# A helical minibinder against a Streptomyces Fic family toxin

The starting design was an 85-residue minibinder that laid two helices against the toxin component of a Fic family toxin-antitoxin system from an unclassified Streptomyces.

Target sequence: MEPHIDVPWILEVAQAAGANDPAPDDYGVPVSAVARHRTELFEQPVYSGPYAKAAALVHTLGRCRWLERSNLAVAAATGVMYLEATGIAVKPTRDDAVALRDLLLDPTCTAAKIATLLRSWPTAS

Starting design: MSLEELKERFVKNTKRMIRRMLRSIKKMKKKVKEAKKNGEDPTAAIINFILGLRTLKQFLRKRRKEYKKLEKLIKKKKKRKGKKN

In silico complex, binder last:
């Protein structure tokens, strides 16, 4: 069962994960992230499954600057919080978090590459 | 943590979020004024201002619904403790 993610939900994540309560500079970015992760073509999800949907959120929020600060941290936290909301309790190591940050800074970053990385993260049972 | 403590944290977090969004919206309004003052097209700034206001309305609607649920839980707990002997 998919959780309902909206812009206020992303702002709650930003409040929790952002340094010194970063304010949005561009509301179009989280609006787009929400729309992207739930996109369907011919009644089929473009991003199928929780990891692909989480990756779509992380990709958009991490590569399109929209907060005063902490954009990468908020993007990563959104991925974690989304997976947890779907029932997947990920436990990334420090190296896993660094790998995601490095991927987001890489010009070749794609949502598919992020999804692969998220799938590699250890989970709690 | 008690339900009353959860309610207090919920209100505090809601107020913090409202202040943050209002600060963001105020910045966008300032950008609209600056664009007009400089003879620039303010359209992008106006659209972002509108999206900010829509987001604030949506946030408030969600928080009102969640607050109602929390108040029902507190009433239910008080009802169990306050049952007539």
């Amino acid at each position: 069962m998919e959780p309902h993610i909206d812009v206020p939900w992303i702002l709650e994540v930003a409040q929790a994960a952002g340094a010194n309560d970063p304010a949005p500079d561009d509301y179009g970015v989280p609006v787009s992230a929400v729309a992207r992760h739930r996109t369907e073509l011919f009644e089929q999800p473009v991003y199928s499954g929780p990891y692909a949907k989480a990756a779509a959120l992380v990709h958009t929020l991490g590569r399109c600057r929209w907060l005063e600060r902490s954009n990468l941290a908020v993007a990563a936290a959104t991925g974690v919080m989304y997976l947890e909301a779907t029932g997947i309790a990920v436990k990334p190591t420090r190296d896993d978090a660094v790998a995601l940050r490095d991927l987001l800074l890489d010009p070749t970053c794609t949502a598919a590459k992020i999804a692969t990385l998220l799938r590699s993260w250890p989970t709690a049972s | 943590m008690s339900l009353e403590e959860l309610k207090e944290r919920f209100v505090k977090n809601t107020k913090r979020m409202i202040r943050r969004m209002l600060r963001s919206i105020k910045k966008m309004k300032k950008k609209v004024k600056e664009a007009k003052k400089n003879g620039e097209d303010p359209t992008a700034a106006i659209i972002n201002f509108i999206l900010g206001l829509r987001t604030l309305k949506q946030f408030l609607r969600k928080r009102r619904k969640e607050y109602k649920k929390l108040e029902k839980l507190i009433k239910k707990k008080k009802k169990r403790k306050g049952k007539k002997n």

Binder helix 1 ran past target Leu11, Glu12 and Gln15 and along the loop from Asp21 to Asp25, also reaching Glu68. Helix 2 covered target Asp6, Val7 and Pro8 and touched Asp26, and both helices met target Tyr27.

Nothing was measured in the laboratory: all structures and outcomes came from computational prediction. Each trial introduced mutations into the binder and was compared with the baseline, the best design up to that point.

## The helical faces and their surroundings

Trial 1 made the mutation Met28→Gln, replacing a helix 1 side chain that lay against target Asp25 and Tyr27. The variant scored below the baseline. It could not be placed reliably on the target, so its contacts were unknown, but a polar amide was probably a poorer cover for the tyrosine ring than methionine.

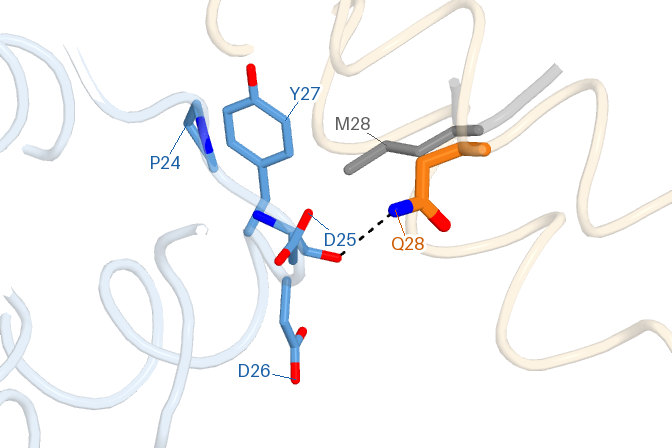
Met28→Gln near target Asp25 and Tyr27, with the old side chain in gray, the new one in orange and target residues in blue. These views use one predicted model apiece and draw its polar contacts as dashes; a bond that most other predictions lack is treated as absent in the text.

Trial 2 combined Met21→Ile/Thr55→Val/Glu71→Ile. Met21 had touched target Leu11, Thr55 had rested on target Val7 and Tyr27, and Glu71 had no lasting partner on the target. Predicted binding was stronger, and this became the baseline. Ile21 and Val55 kept the same partners, Ile71 stayed clear, and binder Gln58 gained a hydrogen bond to target Asp6. Exchanging threonine's hydroxyl for a methyl plausibly suited the nonpolar patch, although no mutation could be credited individually.

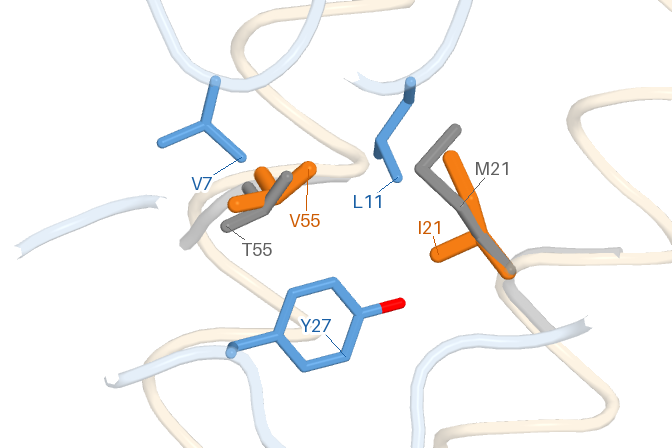
Thr55→Val and Met21→Ile with target Val7, Leu11 and Tyr27.

Trial 3, Glu40→Lys, reversed the charge of a binder loop residue that made no persistent target contact. The prediction was essentially unchanged, and the baseline was retained. Lys40 found no partner either, suggesting that charge mattered little at this position.

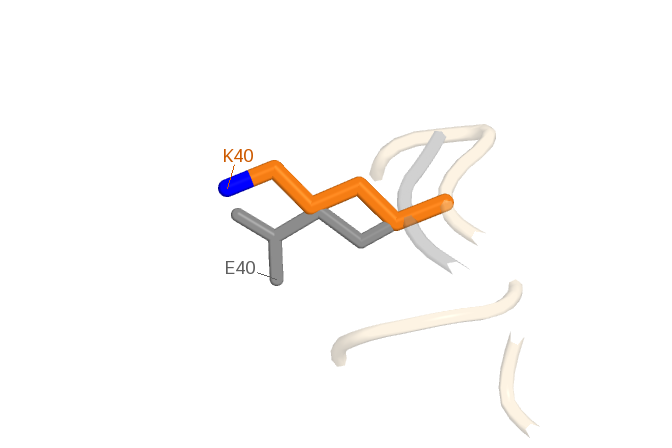
Glu40→Lys, with no target residue near enough to draw.

In trial 4, Met17→Leu/Ile46→Ala/Lys62→Arg altered both helices. Met17 had spanned target Leu11, Glu12 and Gln15, Ile46 lay outside the interface, and Lys62 had formed a salt bridge with target Asp6 while touching Pro8. The variant came out far behind in the prediction. Leu17 no longer reached Glu12, and Arg62 paired with Asp6 and Glu12 but left Pro8 for target Trp9. Binder Arg23 and Gln58 also lost hydrogen bonds. Altered packing may have outweighed the added salt bridge, or Ala46 may have loosened the binder's fold.

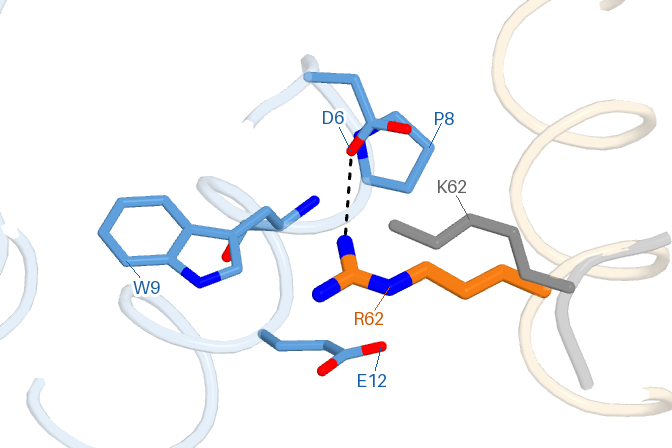
Lys62→Arg among target Asp6, Pro8, Trp9 and Glu12.

Trial 5 introduced Ile25→Leu at a helix 1 position with no sustained target contact. It scored above the baseline and was carried forward. Leu25 also stayed off the target, so contacts did not explain the gain; leucine's greater preference for helices was one possible cause.

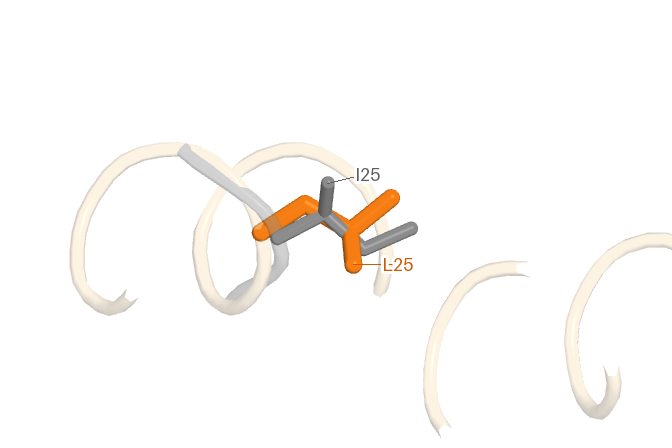
Ile25→Leu, with no target residue within drawing range.

Trial 6 repeated Met28→Gln on this baseline, where the methionine leaned on target Tyr27. The modelled interaction got weaker. Gln28 formed a hydrogen bond to the backbone of target Asp25 but gave up the ring. Together with trial 1, this suggested that nonpolar contact was worth more here than an added hydrogen bond.

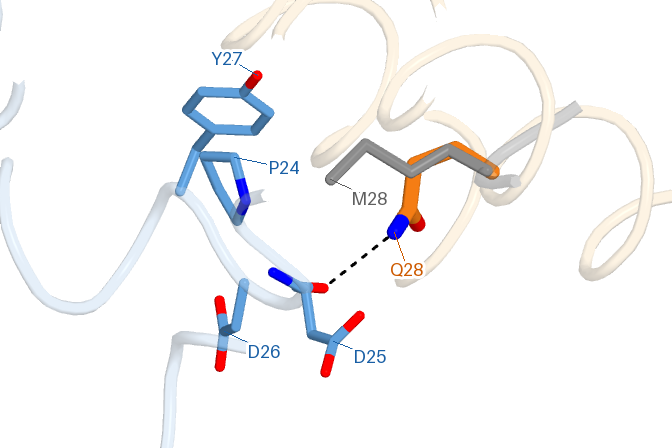
Met28→Gln beside the target stretch from Pro24 to Tyr27.

## The acidic loop and its nonpolar neighbours

Trial 7 tested Ile21→Val/Arg23→Glu/Phe59→Glu. Ile21 had contacted target Leu11, and Phe59 target Pro8, while Arg23 had made a hydrogen bond to the target Asp21 backbone and a salt bridge with Glu68. Predicted binding was much weaker, and no trustworthy arrangement of the complex emerged. The new glutamates probably clashed in charge with an acidic surface, and valine offered less bulk, but these effects could not be separated.

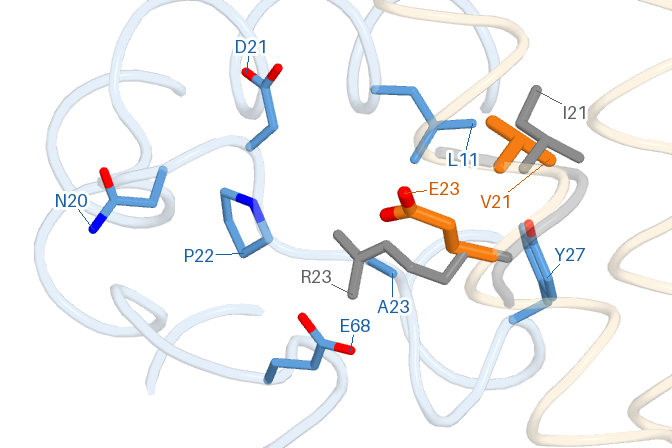
Arg23→Glu and Ile21→Val, overlaid on the earlier design's pose, with target Leu11, Asp21 and Glu68.

Trial 8 brought together Arg16→Pro/Arg23→Tyr/Asn48→Lys. Arg16 had touched target Gln15 and paired with Asp21, Arg23 had held target Asp21 and Glu68, and Asn48 had made hydrogen bonds to target Asp26 and the Tyr27 backbone. The design scored below the baseline. Pro16 only grazed the target, Tyr23 settled against target Ala23, and Lys48 made no stable contact. The lost polar links were a likely cause, perhaps compounded by proline distorting helix 1.

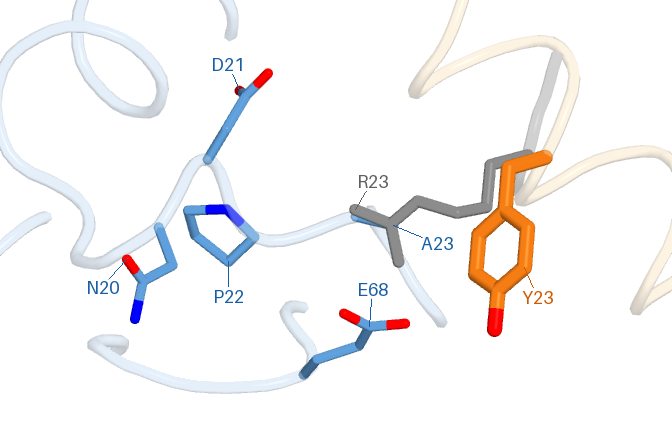
Arg23→Tyr near target Asp21, Ala23 and Glu68.

Trial 9, Val55→Met, lengthened the helix 2 side chain lying against target Val7 and Tyr27. It came out behind in the prediction. Met55 had the same partners, so the contacts gave no clear explanation. The site may have preferred a compact, branched residue, as both threonine and valine are.

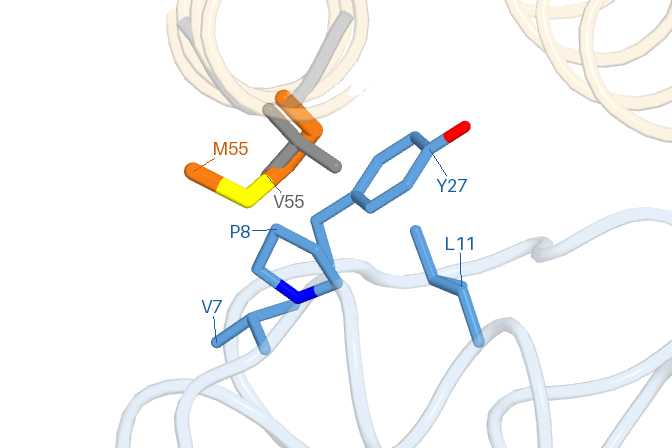
Val55→Met with target Val7, Pro8, Leu11 and Tyr27.

Trial 10 made Ser24→Val in helix 1, where the serine had nestled against target Pro24 and Tyr27 and formed a hydrogen bond with the latter. The modelled interaction got much weaker, and the binder's placement became uncertain. Valine lacks the hydroxyl and is bulkier, so it probably both removed the bond and crowded a tight site.

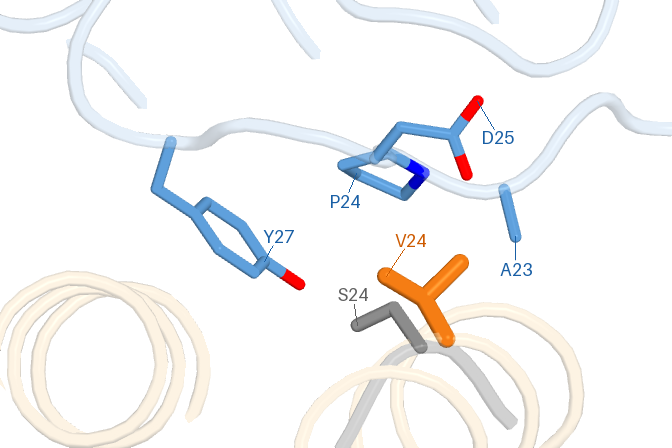
Ser24→Val, superimposed on the earlier design's pose, beside target Pro24 and Tyr27.

In trial 11, Arg20→Met replaced a helix 1 residue that had lain along target Gln15, Asp21 and Pro22, with a hydrogen bond to the Pro22 backbone. Predicted binding was stronger, and the variant became the baseline. Met20 gave up that bond but kept those neighbours and reached target Leu11, while binder Asn13 gained a hydrogen bond to Gln15. Despite the nearby aspartate, this site seemed to reward nonpolar packing over positive charge.

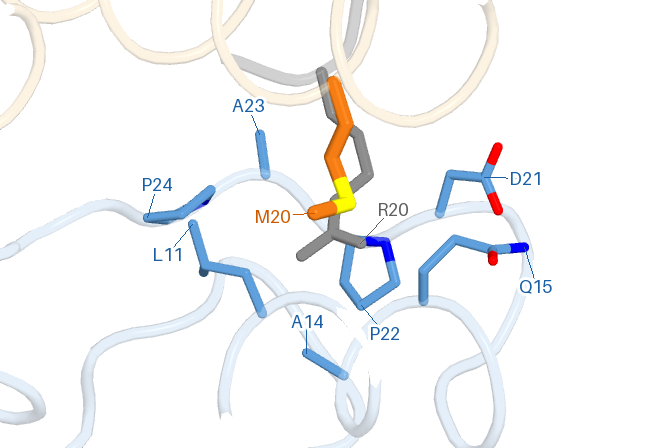
Arg20→Met among target Leu11, Gln15, Asp21 and Pro22.

## The target's first helix and the interface rim

Trial 12, Phe59→Arg, exchanged the helix 2 ring that covered target Pro8. The variant scored far below the baseline. Arg59 formed a salt bridge with target Glu12 but abandoned Pro8, as did binder Lys62, and binder Asn48 lost its hydrogen bond to target Asp26. Aromatic rings stack well on proline, and an ion pair apparently could not replace that contact, a reading also compatible with trial 7.

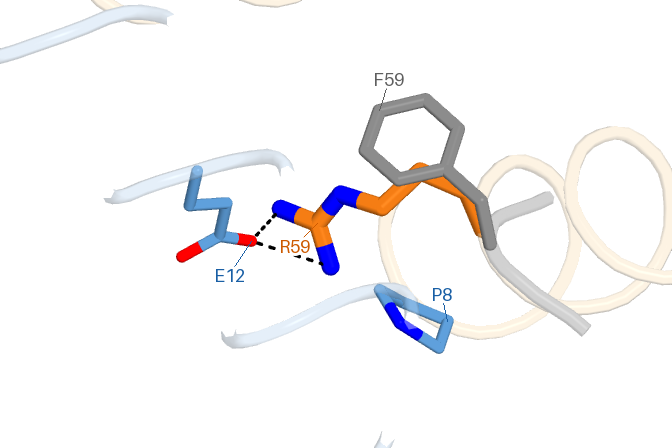
Phe59→Arg with target Pro8 and Glu12.

Trial 13 introduced Asn13→Thr, at a helix 1 residue hydrogen-bonded to target Gln15. The design came out level in the prediction and was not adopted. Thr13 merely brushed Gln15, implying that this peripheral bond contributed little.

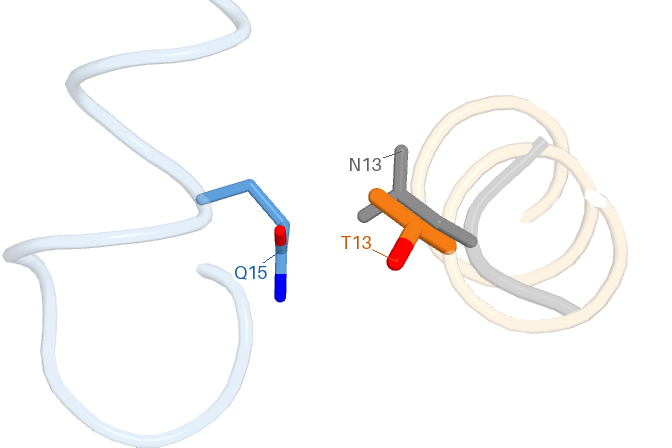
Asn13→Thr next to target Gln15.

Trial 14 combined Arg23→His/Gln58→Tyr/Lys62→Arg. Arg23 had engaged target Asp21 and Glu68, though close to the like charge of target Arg69. Gln58 and Lys62 had each made a polar link to target Asp6 and touched Pro8. The modelled interaction got weaker. His23 contacted only target Ala23, Tyr58 preserved the glutamine's interactions, and Arg62 kept Asp6 but lost Pro8. The losses at positions 23 and 62 were the likelier causes, though neither was isolated.

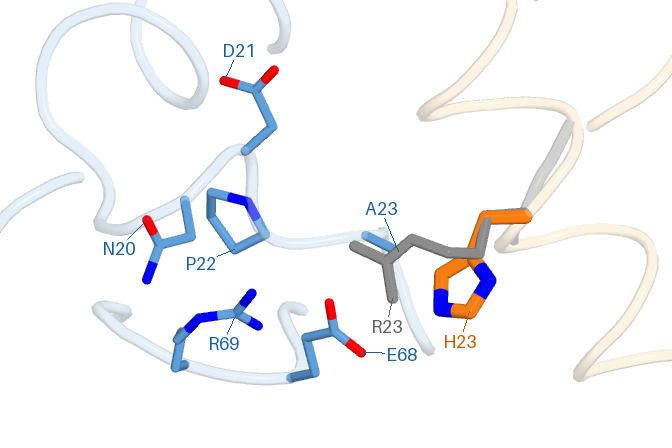
Arg23→His near target Asp21, Ala23, Glu68 and Arg69.

Trial 15, Ile50→Lys, changed a helix 2 residue with no regular target contact. It scored about the same as the baseline, which was kept. Lys50 likewise remained unengaged, so extra positive charge without a partner appeared to offer nothing.

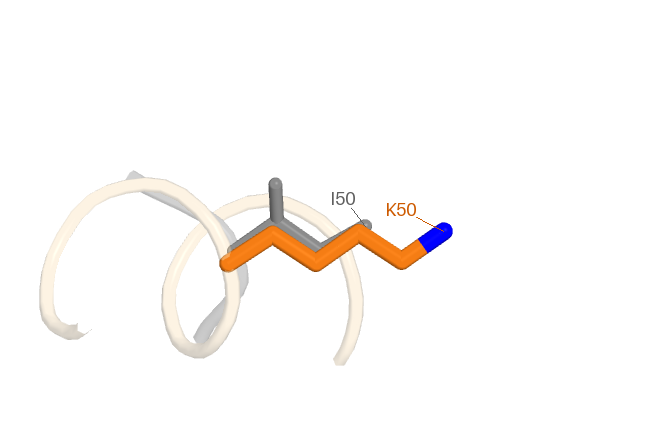
Ile50→Lys, with no target residue close enough to show.

Trial 16 tested Lys27→Glu/Leu51→Ala/Gln58→Glu. Binder Lys27 had formed salt bridges with target Asp25 and Glu68, Leu51 had rested on target Tyr27, and Gln58 had touched target Pro8 and made a hydrogen bond to Asp6. Predicted binding was weaker. Glu27 lost its partners, Ala51 still touched the tyrosine, and Glu58 placed a negative charge beside Asp6. Poorer charge complementarity was a plausible reason, although the smaller alanine may also have contributed.

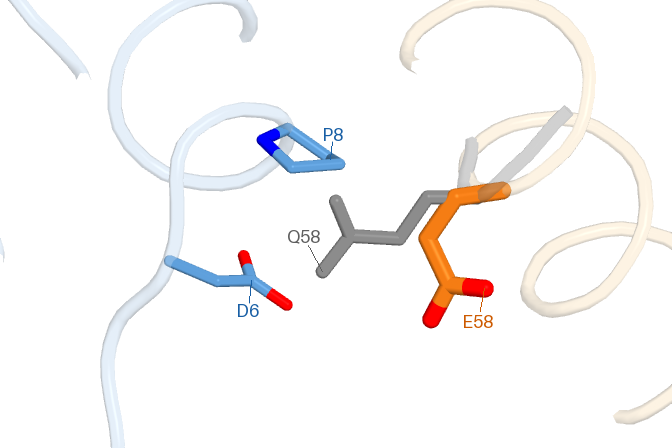
Gln58→Glu beside target Asp6 and Pro8.

## Side-chain bulk along the two binder helices

Trial 17 made Gly52→Leu at a helix 2 position that only skimmed target Tyr27. It came out far behind in the prediction, without a dependable model of the complex. Glycine's lack of a side chain probably left room for the tyrosine, which leucine would have obstructed.

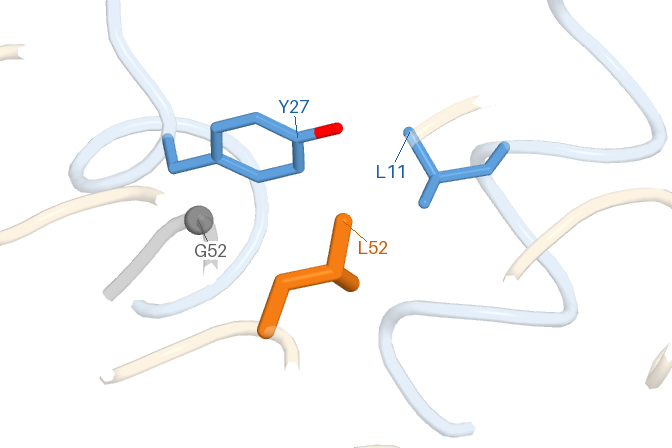
Gly52→Leu near target Leu11 and Tyr27.

Trial 18, Lys62→Trp, replaced the residue that paired with target Asp6 and lay against Pro8. The variant scored below the baseline. Trp62 touched target Pro8 and Glu12 but could not form the salt bridge. Since arginine had kept the bridge and lost Pro8 in trials 4 and 14, lysine's apparent advantage was that it served both partners.

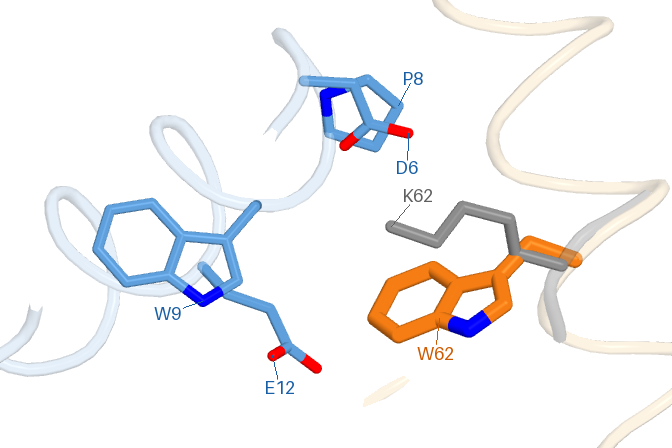
Lys62→Trp among target Asp6, Pro8, Trp9 and Glu12.

Trial 19 combined Arg16→Gln/Met17→Phe/Gln58→Leu. Arg16 had paired with target Asp21, Met17 had covered target Leu11, Glu12 and Gln15, and Gln58 had contacted target Asp6 and Pro8. The modelled interaction got much weaker. Gln16 lost the salt bridge, and Leu58 kept Pro8 without the Asp6 hydrogen bond. Phe17 retained the methionine's partners, but binder Met20 left Gln15 and Ile21 left Leu11. The rigid ring may have displaced its neighbours, though the polar losses could also have accounted for the result.

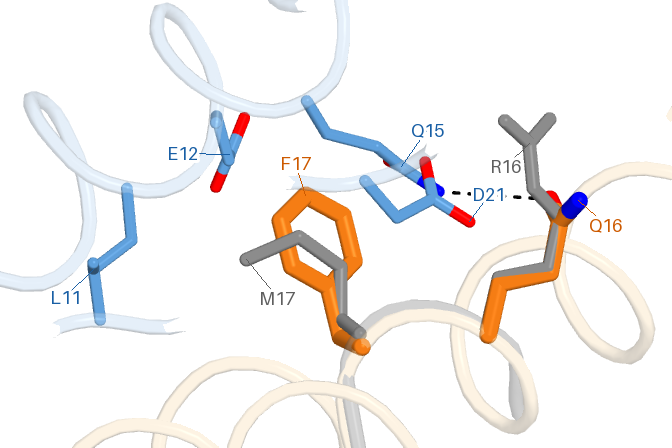
Met17→Phe and Arg16→Gln with target Leu11, Glu12, Gln15 and Asp21.

## What the target wants from a binder

The best design was the one from trial 11, carrying Arg20→Met/Met21→Ile/Ile25→Leu/Thr55→Val/Glu71→Ile. It scored far above the starting design, and its interface was predicted with confidence.

Final design: MSLEELKERFVKNTKRMIRMILRSLKKMKKKVKEAKKNGEDPTAAIINFILGLRVLKQFLRKRRKEYKKLIKLIKKKKKRKGKKN

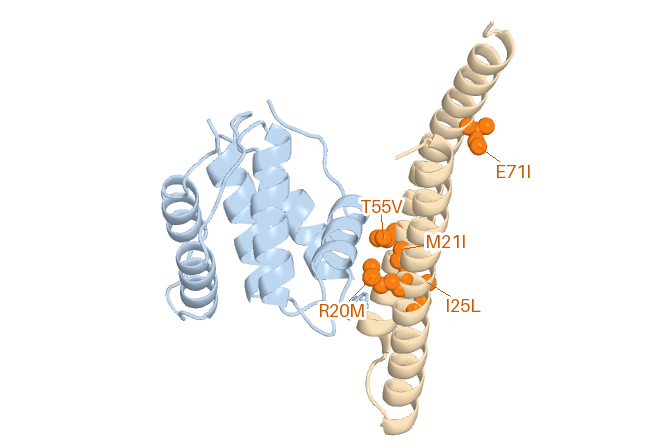
The whole final complex, with the target in pale blue, the binder in pale orange and side chains that differ from the start as orange spheres.

The predictions favored a close-fitting, mostly nonpolar centre. Binder Met17, Met20 and Ile21 covered target Leu11, and Phe59 covered target Pro8. Around target Tyr27, the preferred binder residues were a nonpolar Met28, a compact Val55, a small hydrogen-bonding Ser24 and a glycine at position 52, with Leu51 alongside. Away from the target, leucine was favored over isoleucine at position 25.

At the rim, the predictions favored positive or neutral polar side chains facing the target's acidic residues. Binder Arg16 met Asp21, Arg23 met Glu68, Lys27 met Asp25 and Glu68, Asn48 met Asp26, and Gln58 and Lys62 met Asp6. Among these, only Lys62 was mutated alone, so support for the others was less direct, and the pairing of binder Arg63 with target Glu12 went untested.

The changes to avoid, on this computed evidence, were added bulk at binder positions 24, 52 and 55, acidic side chains opposite the acidic rim, and trading the nonpolar cover of target Pro8 or Tyr27 for a new salt bridge or hydrogen bond.